# Reading a nanobody interface on a Salinispora tail terminator

The starting design is a nanobody (VHH) of 118 residues, set against a tail terminator from Salinispora. It lays its CDR2 over a target helix and reaches a neighbouring strand and loops with its CDR3. Every structure here is a model, and every verdict on binding is computed from it rather than measured.

The target, possibly one domain of the full protein: MNLTDVMRDIAARLATIDDSWSVYPYPPGTVSAPAAVVSYPDTYTYDATYGRGSDELTLTVALVAGRVHDDSTRDQLSTWLAGTGDTSVKAGLEADEGNYTAFDSIHVAGVEFDTTTIGSNTHMVALVEVRIAGQGGQ

The starting binder: QVKLEESGGGLVQAGGSLRLSCAASGRTDNILAVGWFRQTPGKERELVAAIIWYYDYTHYADSVKGRFTISRDNAKSTVYLQMNSLKPEDTAVYYCAAKEEGSGYSYWGPGTQVTVSS

Predicted starting complex, target first:
């Protein structure tokens, strides 16, 4: 799999889930909330499966929500992290499996919650674990 | 940066069809998606349809599903909106917009009027 193309294809799909996001196909120096950020893989595995010539990777999509104390922040996270619906990250990324050019399969495995600082404000972040498989040996 | 320009608007009777075009020029290599939005006076712009720049994904608002089709021609850097079975409530100014890396929909065309008469 081509890492640049994988990260860009995920970012492009995220860009069509919620039109209010700034979407970053790689970690930027600064982030404008609300945002979706495709991080570099935690792991990349060559020939990882019993289906030889298939590579796998796991990466994080960071969903940067509103400020911790804003009353709308919980609602933002609820809509993005729902298992179904037009604004669901899991449903959106997985529904188009087979249409991605850079990889063959995608699975949204789970979510962890964290915070990040943007300027002087603390924002909620959902760290979405995404598992991807595709053809090796470009 | 990218420059967008709409064409194809006009007056049409209910039940009729129009095809809008959005020509992109300038820098297009940072585009993630192109959207068609519409706006009626006194209301916020609403997303009507969106298409990913470089692979096959389309999205539609519920109000236009089955009637509108978004497509692209990569060779011409142009995005189309085919609008069929038009209703008076589809009357609006239609804008195309580009969503680039690291931004929201930040680049907009000047808009094209669509008027659907009963």
């Amino acid at each position: 799999m081509n890492l640049t193309d994988v990260m860009r294809d995920i970012a492009a799909r995220l860009a069509t889930i919620d039109d209010s996001w700034s979407v970053y196909p790689y970690p930027p120096g600064t982030v404008s909330a609300p945002a979706a950020v495709v991080s570099y893989p935690d792991t990349y595995t060559y020939d990882a499966t019993y289906g030889r010539g298939s590579d796998e990777l796991t990466l994080t999509v960071a969903l940067v929500a509103g400020r911790v104390h804003d009353d709308s922040t919980r609602d933002q996270l609820s809509t993005w992290l729902a298992g179904t619906g037009d604004t669901s990250v899991k449903a959106g990324l997985e529904a188009d499996e087979g249409n991605y050019t850079a990889f063959d399969s995608i699975h949204v495995a789970g979510v962890e919650f964290d915070t990040t600082t943007i300027g002087s404000n603390t924002h909620m972040v959902a760290l979405v674990e995404v598992r991807i498989a595709g053809q090796g040996g470009q | 940066q990218v420059k967008l320009e709409e064409s194809g608007g006009g007056l049409v009777q209910a039940g009729g069809s129009l095809r809008l075009s959005c020509a992109a020029s300038g820098r297009t290599d940072n585009i993630l998606a192109v959207g068609w939005f519409r706006q009626t006076p006194g209301k916020e712009r609403e997303l009507v349809a969106a298409i990913i720049w470089y692979y096959d994904y389309t999205h539609y608002a519920d109000s236009v599903k089955g009637r509108f089709t978004i497509s692209r021609d990569n060779a011409k850097s142009t995005v189309y909106l085919q609008m069929n079975s038009l209703k008076p409530e589809d009357t609006a100014v239609y804008y195309c917009a580009a969503k680039e890396e690291g931004s929201g929909y930040s680049y907009w065309g000047p808009g094209t009027q669509v008027t659907v008469s009963s």

Residues are numbered sequentially along each chain, not by an antibody scheme. In the binder's CDR2, I52, Y54, Y55 and Y57 cover the target helix from R8 to T16, and L32 of CDR1 sits between that helix and the target's strand residue V23. In CDR3, K99 hydrogen-bonds to the backbone of target A15, D18 and W21, while G102 pairs with the strand. Each variant is made from the best design so far, the incumbent, and compared with it.

## The rim and the helix face

How does the D56N variant stack up against the incumbent on predicted binding?

Result: Roughly level. Binder D56, in CDR2, only grazes target N99, and the asparagine keeps no lasting contact with the target. Removing a charge this far out on the rim seems to matter little, and the starting design stays.

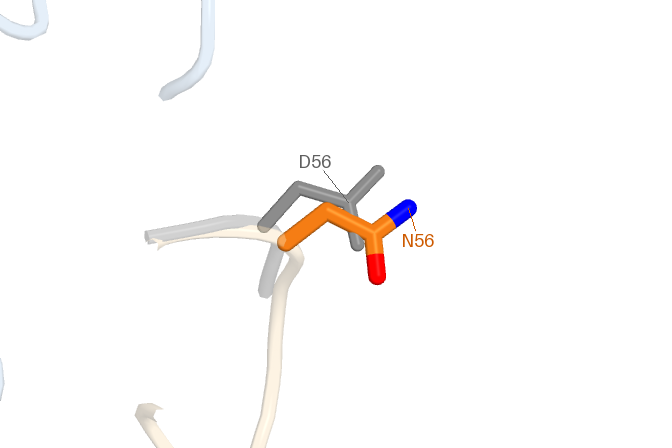
D56N, in the scheme of old side chain gray, new one orange and target residues blue, though here no target residue is near enough to draw. Only one of the repeated predictions is pictured each time, with dashes for its possible hydrogen bonds; the text goes by what most predictions agree on, which may be fewer bonds.

What is the computed binding outcome of L32E?

Result: A reduction. Binder L32 rests on target A12, A15 and V23, all small and nonpolar. With glutamate, the model finds no trustworthy placement for the binder, so there are no new contacts to read. A carboxylate there would probably have to shed water with nothing to pair with.

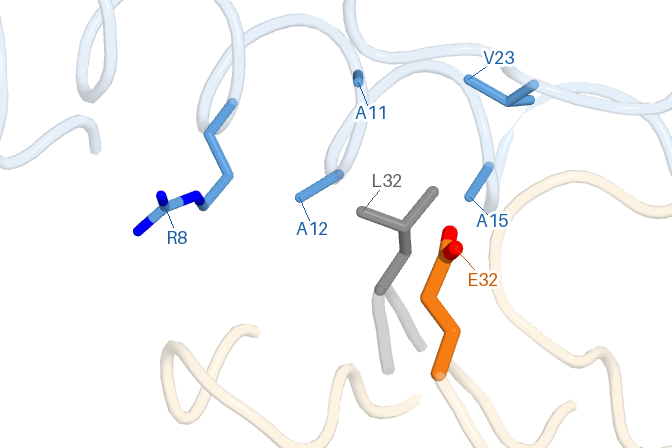
L32E beside target R8, A11, A12, A15 and V23.

Up, down or flat: where does predicted binding go after Y57I?

Result: Down. Binder Y57 hydrogen-bonds to target R13 and lies against R13, T16 and D96. The isoleucine variant cannot be docked with confidence. We can only infer that a short, branched side chain is a poor substitute for a flat ring on this surface.

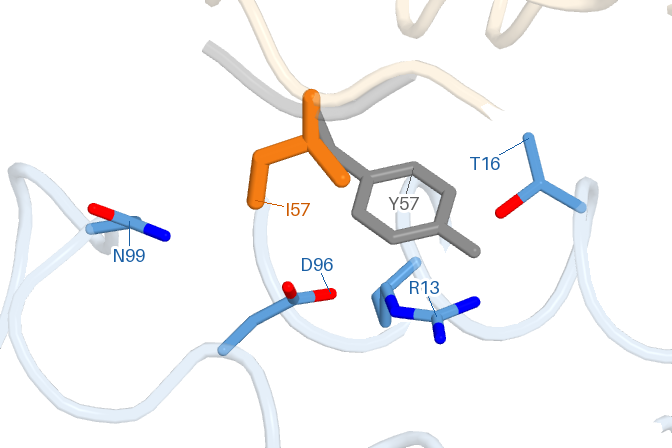
Y57I with target R13, T16, D96 and N99.

Say we put I52M into the binder. Does the model show a gain, a loss or no real change in binding?

Result: A loss. Binder I52 presses directly on the helix, at target A12, R13 and T16. Methionine is also nonpolar, yet it leaves the pose uncertain. Its extra length may be hard to fit where the two proteins come so close.

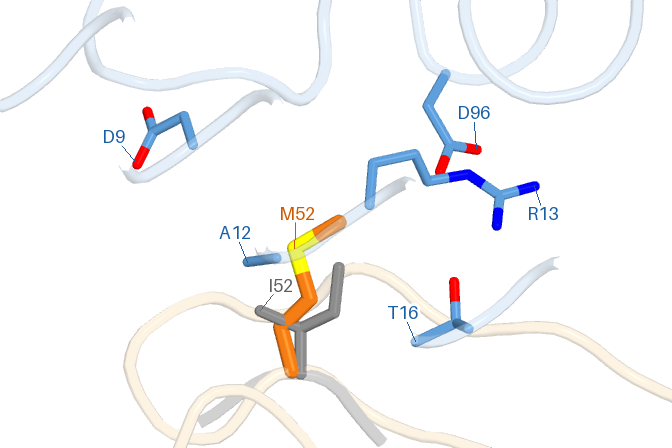
I52M facing target D9, A12, R13, T16 and D96.

## The strand edge

Is binding predicted to be tighter or looser after G102Y?

Result: Looser. Binder G102 makes a backbone-to-backbone hydrogen bond with target V23, and with tyrosine no reliable complex emerges. A rigid ring may be awkward beside the strand, but the contacts do not establish the cause.

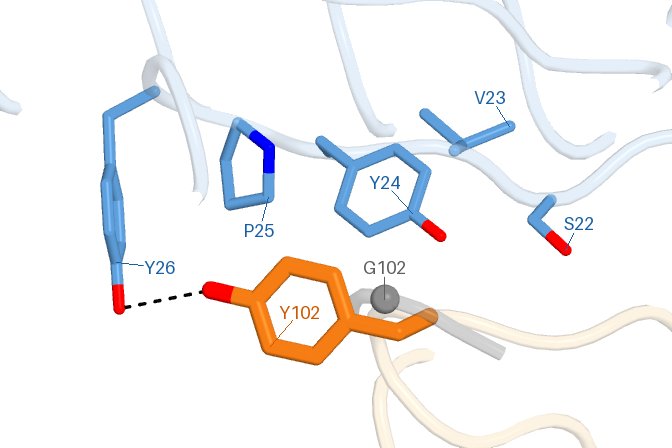
G102Y along target S22, V23, Y24, P25 and Y26.

## CDR2 over the helix

Where does Y55R stand against the incumbent on modelled binding?

Result: Behind it. Binder Y55 hydrogen-bonds to the backbone of target D9 and leans on D9 and on target Y100. Arginine could in principle pair with that aspartate, but the model settles on no convincing pose. A nearby opposite charge does not guarantee a salt bridge.

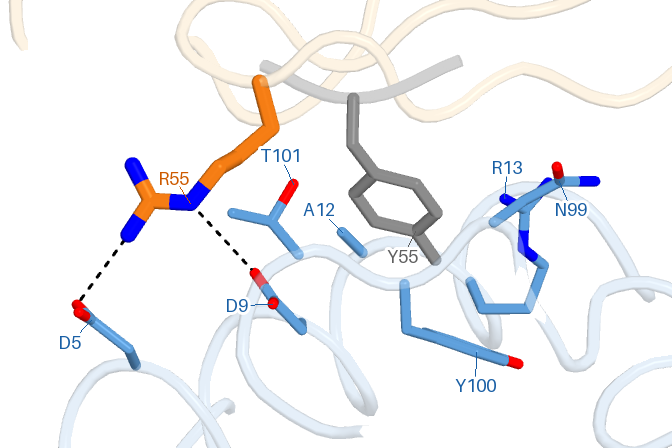
Y55R near target D5, D9, A12, R13, N99, Y100 and T101.

What does Y55T do to predicted binding?

Result: It reduces it. Threonine keeps a hydroxyl but lacks the reach the tyrosine uses to meet target D9 and Y100. The binder's placement is again unresolved, so the cause is open. The starting design is still the incumbent.

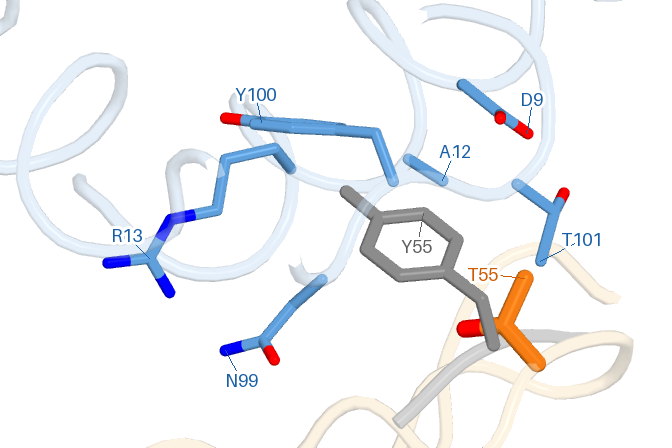
Y55T with target D9, A12, R13, N99, Y100 and T101.

Does computed binding go up, go down or stay flat after I52A?

Result: Up, by a wide margin. Where isoleucine touches target A12, R13 and T16, alanine touches only A12, but the interface around it rearranges. Binder A33 now meets target A15, framework L47 meets target D19, and binder Y55 reaches A12. In exchange, binder L32 leaves A12, Y54 leaves R8, and Y55 gives up its bond to the D9 backbone.

Taken with the methionine result, this suggests that bulk at position 52 keeps the binder from seating well on the helix. A residue can make contacts and still be in the way. I52A becomes the incumbent.

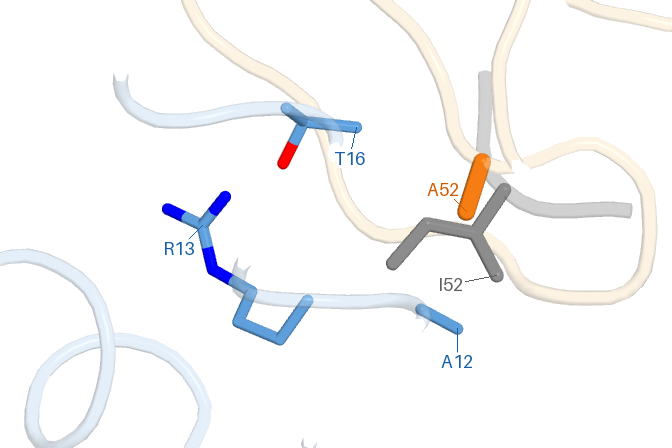
I52A against target A12, R13 and T16.

Suppose we add Y57V to this design. Is that a predicted gain, a loss or no real change?

Result: A large loss. In the incumbent, binder Y57 hydrogen-bonds to target D9 and spreads across D9, A12, R13, D96 and Y100. Valine holds on to just R13 and D96. The contacts of binder L32, Y54 and Y55 that I52A displaced come back, but binder G104 loses a backbone hydrogen bond to target S22. Like isoleucine, valine appears unable to cover what the ring covers.

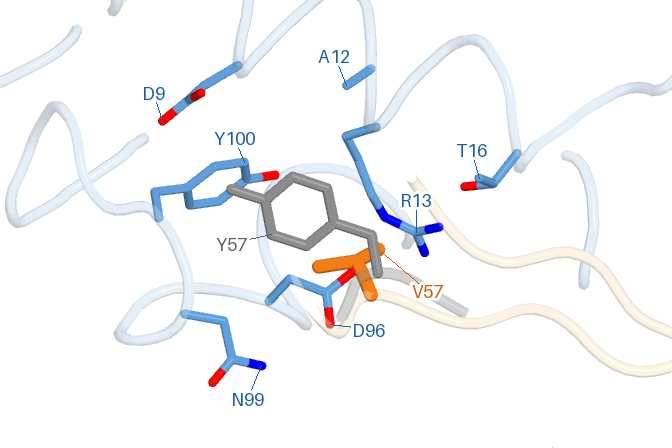
Y57V among target D9, A12, R13, T16, D96, N99 and Y100.

Tighter or looser, in the model, after Y57F?

Result: Tighter. Phenylalanine lacks the hydroxyl, and position 57 no longer bonds to or touches target D9. The ring stays on target A12, R13, D96 and Y100 and adds N99, while binder Y55 picks up a hydrogen bond to D9. This separates the two parts of tyrosine: the ring seems to be what counts, and the hydroxyl is dispensable. The incumbent is now I52A/Y57F.

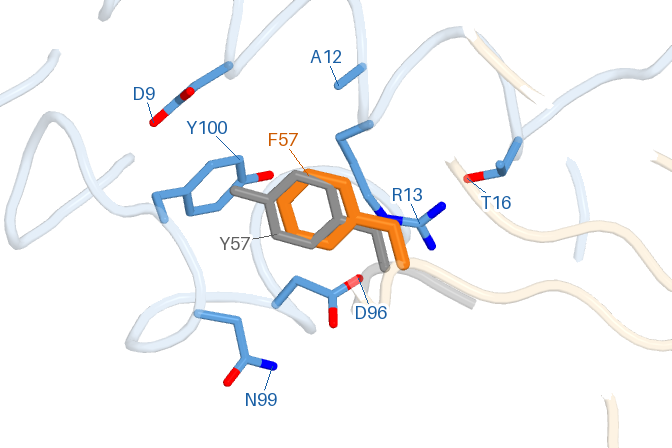
Y57F among target D9, A12, R13, T16, D96, N99 and Y100.

## Between helix and strand

How does L32K compare with the incumbent on predicted binding?

Result: Far behind it. Binder L32 here sits on target A15 and V23, whereas lysine finds no stable partner. Binder K99 also stops packing on A15, and a new contact between binder H59 and target I17 does not make up the difference. Both signs of charge have now fared poorly, as we would expect of a nonpolar patch.

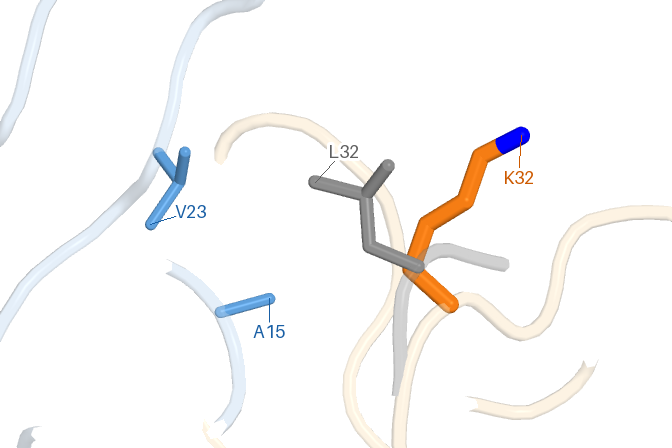
L32K beside target A15 and V23.

What is the modelled outcome for binding with G102R?

Result: No meaningful shift. Arginine preserves the backbone pairing with target V23, lies along Y24 and hydrogen-bonds to Y26. Those additions bring no clear benefit, perhaps because ordering a long, flexible side chain has its own cost. Glycine is evidently not the only residue that fits, although tyrosine was tested on a different incumbent. The mutation is not carried forward.

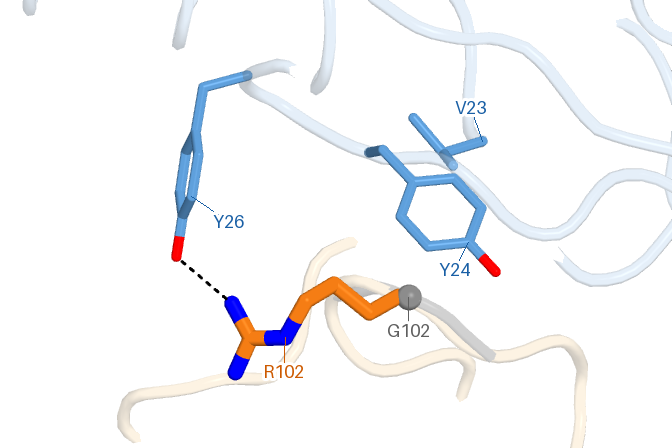
G102R with target V23, Y24 and Y26.

## The CDR2 tip

Up, down or flat: what is predicted for binding after Y55G?

Result: Up. Binder Y55 hydrogen-bonds to target D9 and rests on D9 and A12, while glycine merely brushes target N99. Elsewhere, binder L32 gains target A11 and A12, and Y54 regains R8. Binder F57 comes off A12, and hydrogen bonds go missing from binder K99 to the A15 backbone and from G104 to target S22.

Glycine may let the loop turn in a way that seats its neighbours better, which arginine and threonine might not allow. Those two were tested before I52A and Y57F, however, so the context could matter as much as the residue. I52A/Y55G/Y57F is the new incumbent.

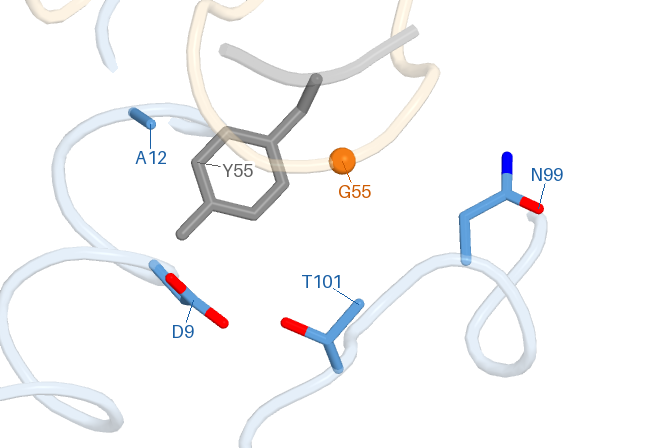
Y55G near target D9, A12, N99 and T101.

## CDR3 and CDR1 around the helix

Say we introduce Y105M. Gain, loss or no real change in computed binding?

Result: A loss. Binder Y105, in CDR3, lies against the target's loop residue D19, and methionine makes no persistent contact in its place. A broad ring probably rests on this exposed loop more readily than a thin, mobile chain does.

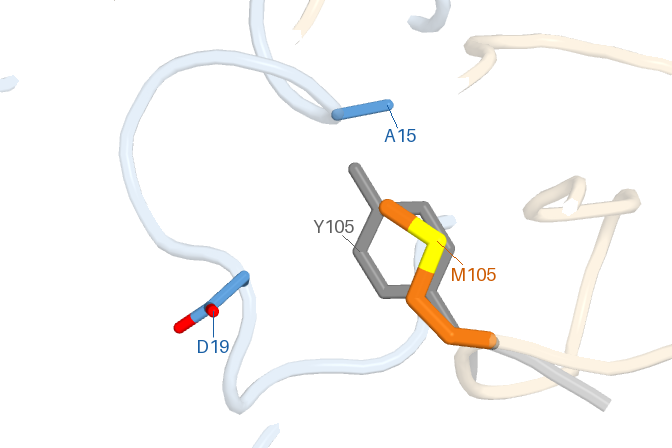
Y105M with target A15 and D19.

Should we expect tighter or looser binding after E101S?

Result: Neither, really. Binder E101 touches target P25, and serine does too, while binder K99 recovers its hydrogen bond to the A15 backbone. The contact with proline apparently needs neither the charge nor the length of glutamate. The incumbent keeps E101.

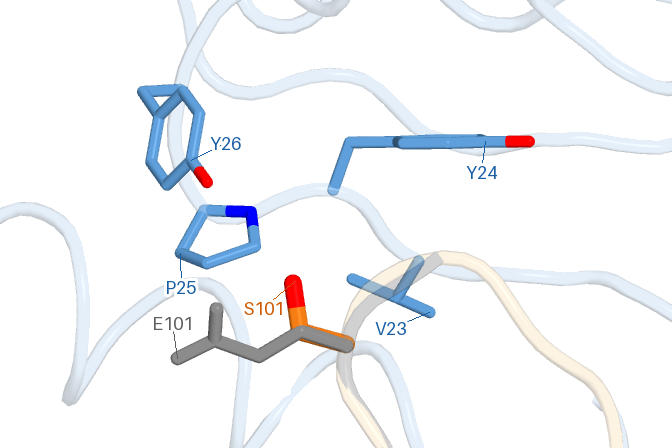
E101S beside target V23, Y24, P25 and Y26.

How does the L32G variant stack up against the incumbent in the prediction?

Result: Far behind it. Binder L32 now spans target A11, A12 and V23, and glycine is left just skimming A15. Binder Y54 loses both R8 and A12, and K99 loses a hydrogen bond to the backbone of target D19. New contacts from binder A50 and H59 to target T16, and from F57 to A12, do not compensate. Avoiding charge is not enough here: the patch seems to need a nonpolar side chain to fill it.

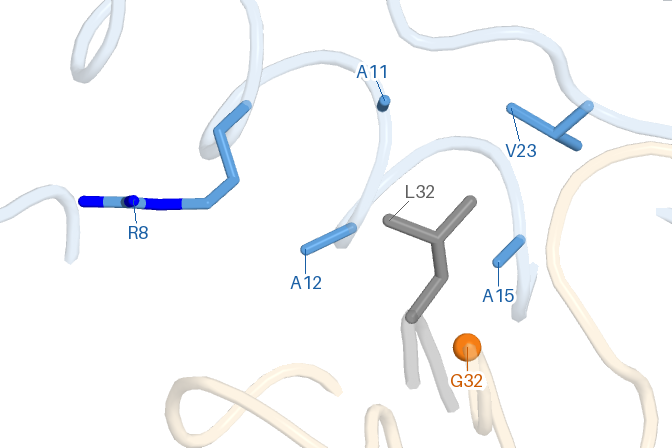
L32G beside target R8, A11, A12, A15 and V23.

## What the target asks of a binder

The best design is I52A/Y55G/Y57F, predicted to bind far better than the start, with a confidently modelled interface.

Its sequence: QVKLEESGGGLVQAGGSLRLSCAASGRTDNILAVGWFRQTPGKERELVAAIAWYGDFTHYADSVKGRFTISRDNAKSTVYLQMNSLKPEDTAVYYCAAKEEGSGYSYWGPGTQVTVSS

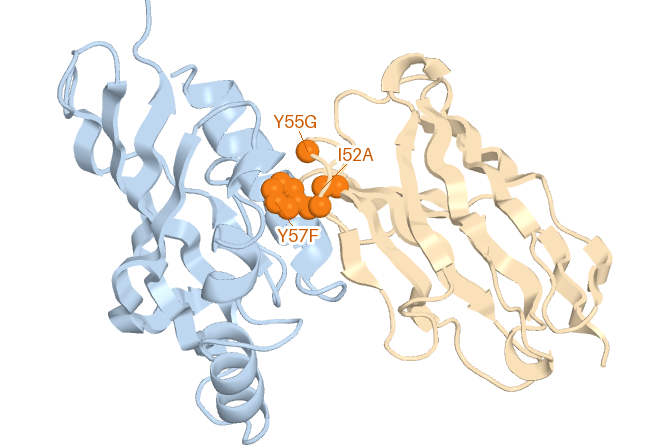
The whole final complex, with the target pale blue, the binder pale orange and the side chains that differ from the start as orange spheres.

The predictions favor a close, largely nonpolar fit over the target helix. They want leucine at binder position 32, covering target A11, A12 and V23, and a small residue, alanine, at 52, facing A12. At 57 they favor an aromatic ring, phenylalanine over tyrosine, against target R13, D96, N99 and Y100. With those in place, glycine is preferred to tyrosine at 55.

Around that core, the model keeps binder Y105 on target D19 and the backbone of 102 paired with target V23. Binder Y54 lies on target R8 and A12, K99 bonds to the backbone of target D18, D19 and W21, and K65 forms a salt bridge with target D86, though none of these three was varied. Binder positions 56 and 101 tolerate the small polar replacements tried, and 102 tolerates arginine.

The predictions argue against charge or glycine at 32, bulk at 52, branched aliphatic residues at 57 and methionine at 105. In the starting design they also disfavor arginine or threonine at 55 and tyrosine at 102. Above all, they favor side chains that let the whole binder seat well, even when those side chains touch less of the target themselves.